Interviewer: What is the target, and where is its binding site?

Designer: It is a Pseudovibrio protein of the polyketide cyclase/dehydrase and lipid transport family, possibly a single domain. The modelled site spans several strands and neighbouring helices and loops.

Interviewer: The target sequence is: MNPRKICNAFNFLVAGCLLSLGSPHVHPAQANNTVSESLLYQPHTLYSGWRKDIDTLTHFTGMFCPDYIGRLSRSAIVPDLKELGTGCVYETENGDIKVIFRRHKKDTSATLINNFKSGYTKSKFTLLKMDTPTNEVAFQTETISRVGRIESFSAYTAPAADYTVWTSISSALPMSELDTIRVLFKKLTVRIERQQSSR

The starting minibinder, 89 residues long, is: MSEERQEELREELEEAKERIREIAEEYGYNAEKVEGYYMRSLIQSLAFLLGQDPDLDLEEFLEDYFKALREMLGNKELREELKERFEED

Computed backbone of the complex, before any changes:
Amino acid sequence: MNPRKICNAFNFLVAGCLLSLGSPHVHPAQANNTVSESLLYQPHTLYSGWRKDIDTLTHFTGMFCPDYIGRLSRSAIVPDLKELGTGCVYETENGDIKVIFRRHKKDTSATLINNFKSGYTKSKFTLLKMDTPTNEVAFQTETISRVGRIESFSAYTAPAADYTVWTSISSALPMSELDTIRVLFKKLTVRIERQQSSR
Amino acid sequence: MSEERQEELREELEEAKERIREIAEEYGYNAEKVEGYYMRSLIQSLAFLLGQDPDLDLEEFLEDYFKALREMLGNKELREELKERFEED
């Protein structure tokens, strides 16, 4: 793996991502959750593999994404492409916090966090000090024509899978908001893993 | 990544934006809303995959992405939530 090639790709893609602000939010209406249990056992019949459940979307692999996590609402589903893993996007109403939460094959998160760290470091962004630097990294990005952002990447290993949490948060917000996001999504990984182990 | 590769990526992302909007319209959804929700996840997926394989076939990946998006937007289990989120105002 070549860190220089990874750096250039991440820097270009992250800049594009950071310019995507101001998406409108509509409070999700409560949906009827009547999916039969037989669909859980026949995943080849599911379009995309996701279905609506009580207060959540559930993937046939056991991944699930609650409608809300704290003051964040689910805004999109991330398809499982090239076995990278499926997941969900969460946002606050005004877009000052955006999160991509993804479930990966076991033993992949270390590579992903190293790639993230390497890309941001070579892009002249300021590295922020983290309490657990082996599985958490954050950078403050330069101000372009917008309020600056903190890009944070957290990785969690678990018995059945690895998880990543990519948070983009306005630098105008206190760092305690980032810590809150990490706790909320770490708790979610525990919930998902508990359902896997009850098989 | 070479300057040629970076330009190819930029061009493919602009084309992807238009394709996502077209796919949204195929299902009767607002193109700007669908684009706004899915472009970020597309960019993240590309960043991870290019980090693992800098020579990733962008056209093949994007076609797989568009197929997955159609499967998501056409998912009858999600119809009411998708309408609420993406329907024209």

What evidence do we have?

Designer: Every structure and every effect on binding comes from a computed prediction, with nothing measured.

Interviewer: The first round puts asparagine in place of Arg40, on the binder's second helix. What happens?

Designer: Arg40 rests against target Ile100. The variant scores below the start and has no reliable pose. Asparagine may be too short to maintain that packing, so the start remains the working design.

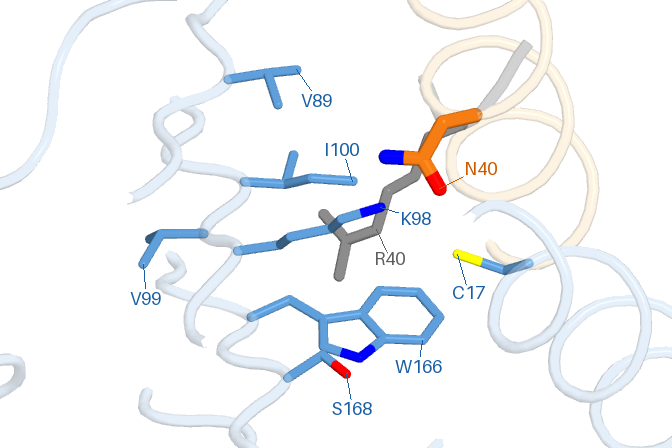
Asparagine (orange) in place of binder Arg40 (gray), with target residues including Ile100 and Trp166 in blue. These views use one predicted model apiece and draw its polar contacts as dashes; a bond that most other predictions lack is treated as absent in the text.

Interviewer: What about arginine in place of Gly51, further along that helix?

Designer: Gly51 grazes target Ile6 and Asn115. Arginine comes out behind in the prediction, with the binder's placement uncertain. There may be little room for a side chain here.

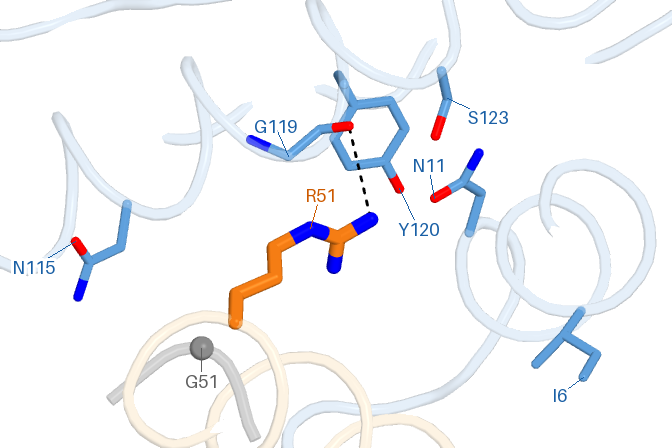
Arginine in place of binder Gly51, with target Ile6, Asn115 and Tyr120.

Interviewer: And asparagine in place of Leu49?

Designer: This second-helix leucine lies against target Lys82 and Leu84. The replacement scores below the working design and gives no dependable pose, plausibly because a polar amide suits Leu84 poorly.

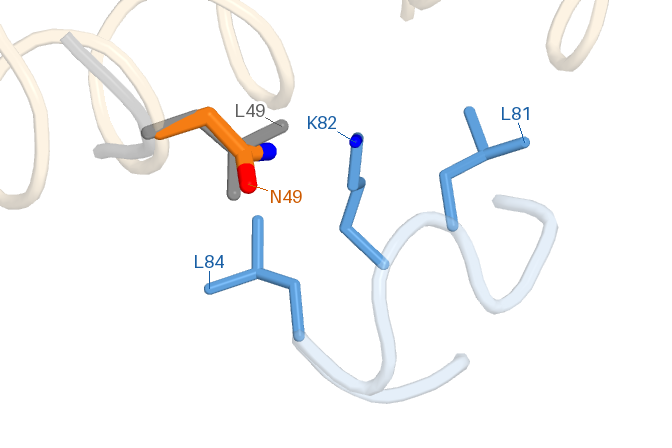
Asparagine in place of binder Leu49, with target Leu81, Lys82 and Leu84.

Interviewer: How does phenylalanine in place of Tyr38 fare?

Designer: Tyr38, also on the second helix, touches target Ala76. Phenylalanine comes out behind, without a convincing pose. Only the hydroxyl is removed, which suggests it matters, though the starting contacts don't show why.

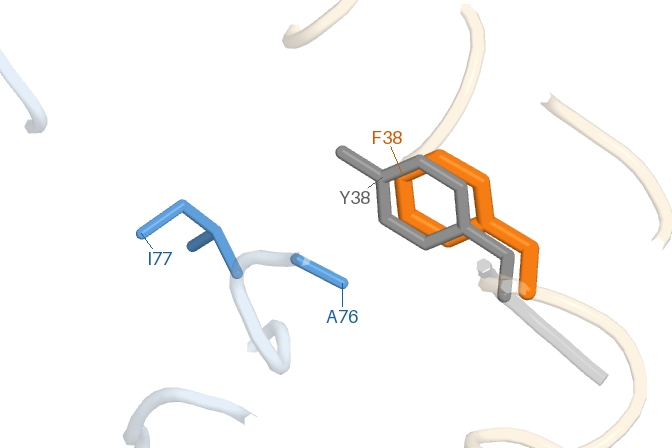
Phenylalanine in place of binder Tyr38, with target Ala76 and Ile77.

Interviewer: And phenylalanine in place of Leu56, in a binder loop?

Designer: Leu56 has no consistent partner on the target. The variant scores below the working design and cannot be placed reliably. The contacts don't explain this.

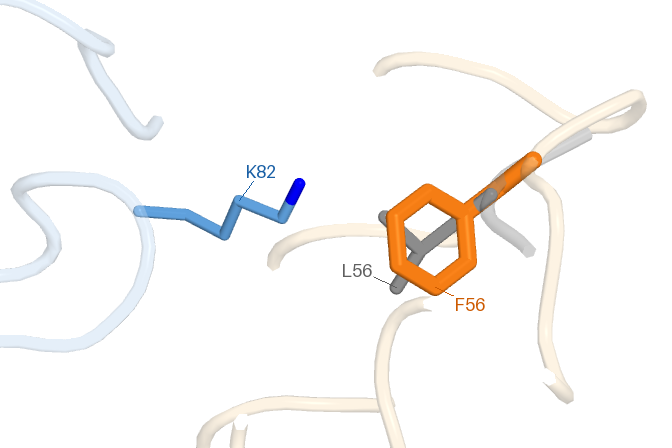
Phenylalanine in place of binder Leu56, with target Lys82.

Interviewer: What does tryptophan in place of Phe61 do?

Designer: Phe61, on the binder's third helix, leans on target Leu81. Tryptophan falls behind in the prediction and leaves the pose in doubt. Its larger ring may not fit there.

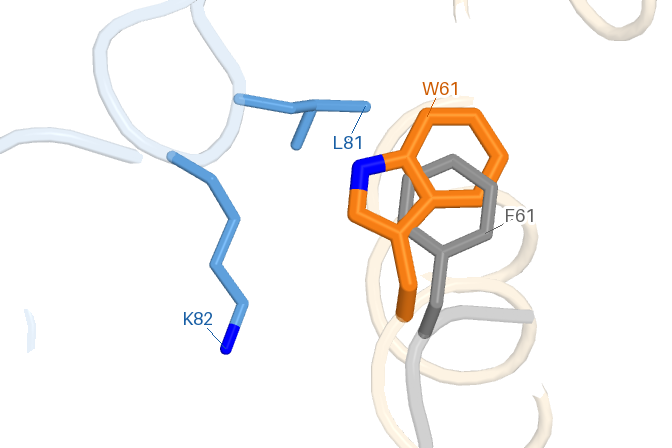
Tryptophan in place of binder Phe61, with target Leu81 and Lys82.

Interviewer: What about alanine in place of Arg40?

Designer: The working design still has that arginine against target Ile100. Alanine scores below it, with no trustworthy pose. Together with asparagine, this suggests the position needs arginine's length, its charge, or both.

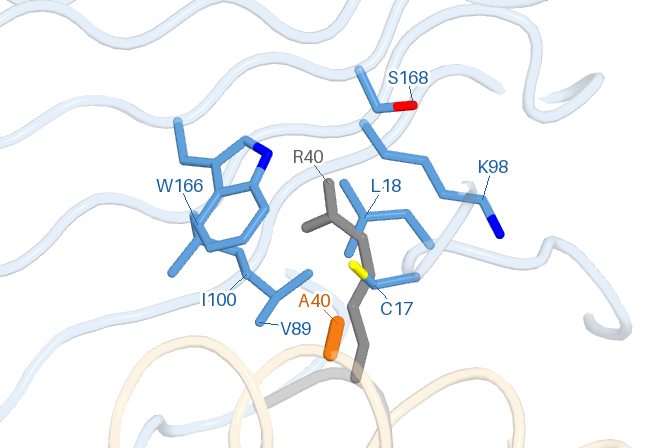
Alanine in place of binder Arg40, with target Val89, Ile100 and Trp166.

Interviewer: And methionine in place of Phe61?

Designer: That ring's partner is target Leu81. This round comes out about level, so phenylalanine stays. The pose shifts, but methionine still meets Leu81. A flexible hydrophobic chain can apparently serve where bulky tryptophan does not.

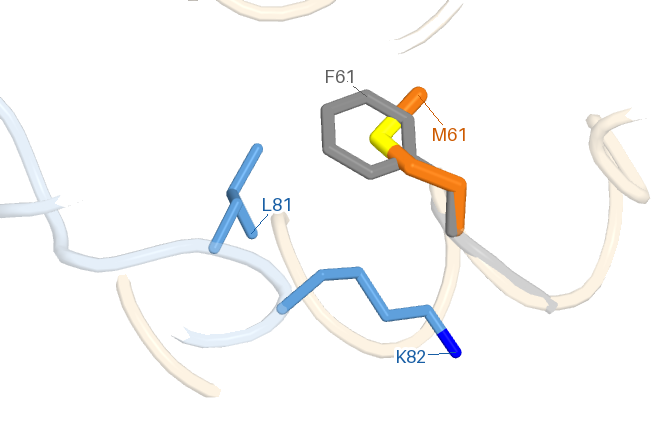
Methionine in place of binder Phe61, with target Leu81 and Lys82.

Interviewer: How about tryptophan in place of Gly51?

Designer: The glycine only brushes target Ile6 and Asn115. Tryptophan comes out behind, its pose unresolved. Two chemically different large residues now give this result, so crowding is a reasonable inference.

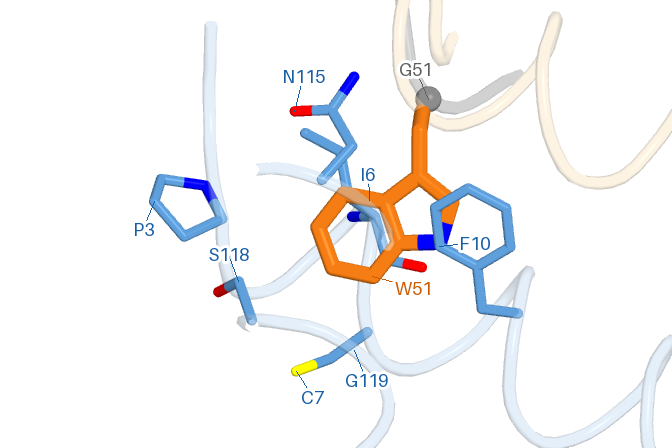
Tryptophan in place of binder Gly51, with target Ile6, Phe10 and Asn115.

Interviewer: On the binder's first helix, what follows from lysine in place of Arg10?

Designer: Arg10 lies against target Phe12. Lysine scores below the working design and yields no reliable placement. The charge is retained, so arginine's broad, flat end may be what counts.

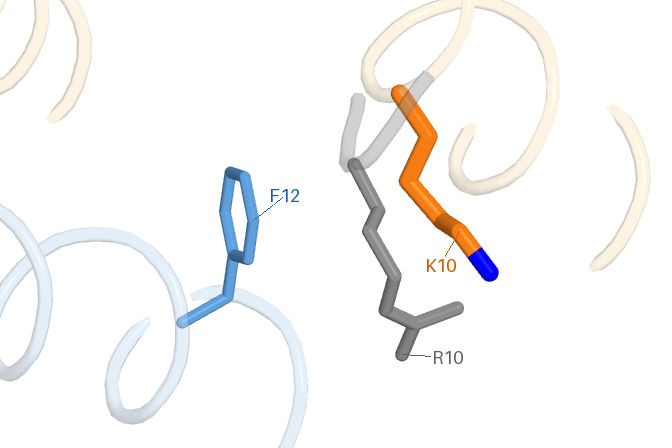
Lysine in place of binder Arg10, with target Phe12.

Interviewer: And glutamate in place of Arg85, on the fourth helix?

Designer: Arg85 touches target Ser75 and hydrogen-bonds to the backbone of target Arg74, close to that residue's positive charge. Glutamate comes out behind, with an uncertain pose. It cannot donate that hydrogen bond, which may outweigh any relief from repulsion.

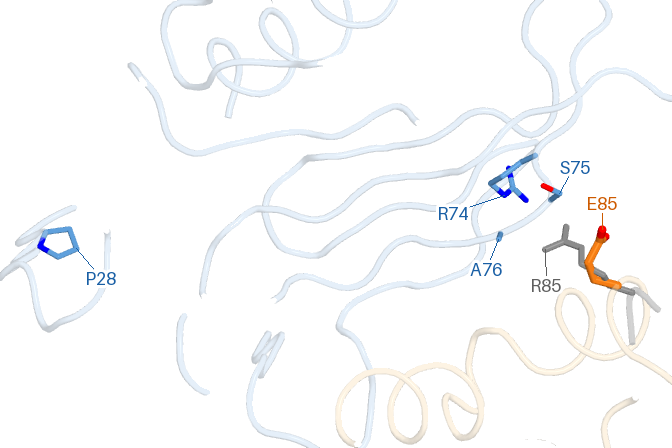
Glutamate in place of binder Arg85, with target Arg74 and Ser75.

Interviewer: What happens with threonine in place of Met72?

Designer: Met72, on the third helix, contacts target Ser48, Trp50 and Ile77. The variant scores far above the start and becomes the working design. Threonine keeps only the Ile77 contact, and the binder shifts. Its Tyr38 now reaches target Pro79, its Arg40 target Trp166, and its Gln44 target Phe116. The shorter side chain may let the second helix settle more closely, trading local packing for contacts elsewhere.

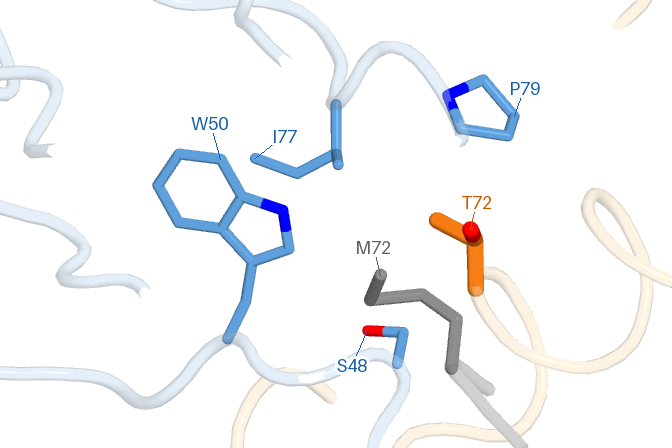
Threonine in place of binder Met72, with target Ser48, Trp50, Ile77 and Pro79.

Interviewer: With Thr72 carried forward, what about methionine in place of Gln44?

Designer: Gln44, on the second helix, hydrogen-bonds to target Arg102 and sits against target Phe116 and Trp166. Methionine comes out behind in the prediction. It touches target Ile100, Arg102, Phe153 and Trp166, but the hydrogen bond is gone, and in the shifted pose binder Asp64 loses its salt bridge to target Lys82. The new packing probably cannot make up for those polar interactions.

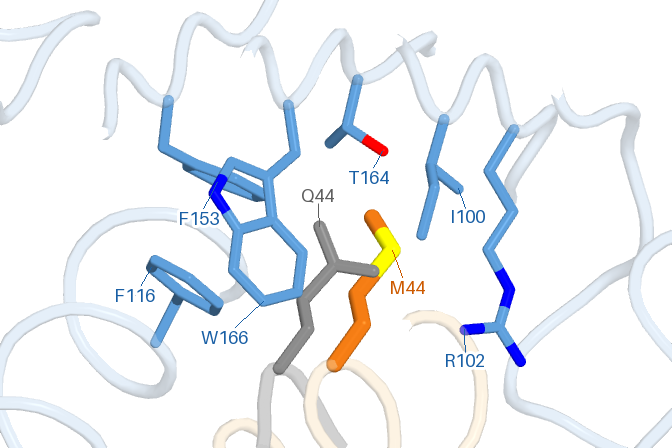
Methionine in place of binder Gln44, with target Ile100, Arg102, Phe153 and Trp166.

Interviewer: And arginine in place of Gln6?

Designer: In the working design, this first-helix glutamine rests on target Lys124. Arginine scores far below it. The new residue finds no lasting contact and the binder moves, separating its Arg40 from target Trp166, and its Gln44 and Ala47 from target Phe116. Repulsion from Lys124 could be what disturbs the pose.

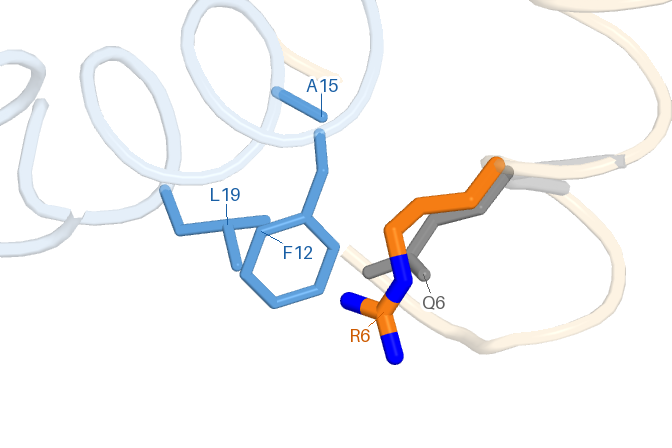
Arginine in place of binder Gln6, with target Phe12, Ala15 and Leu19.

Interviewer: How does tyrosine in place of Leu82 fare?

Designer: Leu82, on the fourth helix, makes no regular contact with the target. Tyrosine comes out ahead in the prediction and is kept. It just skims target Ile77, while binder Leu78 loses contact with target Trp50. These small changes don't clearly explain the gain.

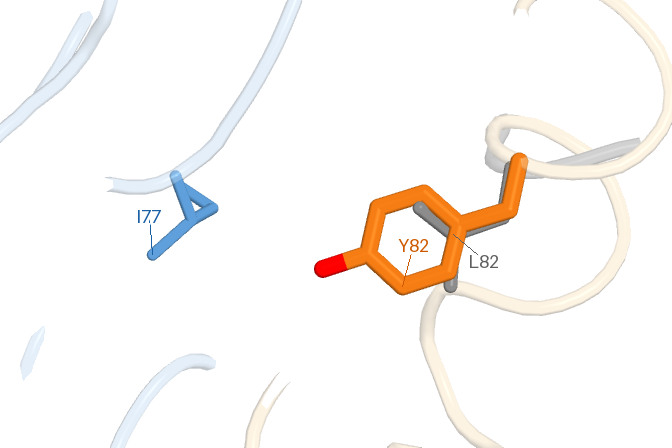
Tyrosine in place of binder Leu82, with target Ile77.

Interviewer: Which design is best overall?

Designer: The one with threonine in place of Met72 and tyrosine in place of Leu82. It scores far above the start, and its interface is predicted with confidence.

Its sequence is: MSEERQEELREELEEAKERIREIAEEYGYNAEKVEGYYMRSLIQSLAFLLGQDPDLDLEEFLEDYFKALRETLGNKELREEYKERFEED

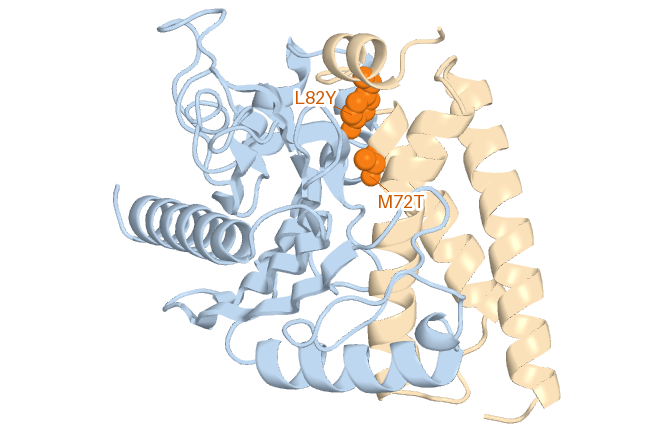
The final complex, with the target pale blue, the binder pale orange, and binder Thr72 and Tyr82 as orange spheres.

Interviewer: So what does this target want from a binder?

Designer: The predictions favor a second helix that combines hydrophobic packing with specific polar partners. Binder Phe48 sits among target Leu84, His104, Leu112, Phe116 and Phe153, while binder Tyr37 and Ser45 hydrogen-bond to target Glu91 and Arg102 respectively, though no round tests these three positions.

On the same helix, the predictions favor a long, positive Arg40, which in the final model packs against target Ile100 and Trp166 and pairs with target Glu151. They prefer polar Gln44 for target Arg102, hydrophobic Leu49 for target Leu84, and Tyr38, which ends up hydrogen-bonded to the backbone of target Ile77.

Elsewhere on the binder, they favor phenylalanine or methionine at 61, compact threonine at 72, tyrosine at 82 and arginine at 85. Acidic residues meet the target's positive charges: binder Asp64 pairs with target Lys82, and binder Glu81 with target Lys52 and Arg74.

In the binder, the predictions argue against large residues at 51, tryptophan at 61, short side chains at 40, glutamate at 85 and especially arginine at 6. Even mild-looking replacements, such as lysine at 10 or phenylalanine at 38 or 56, come out behind.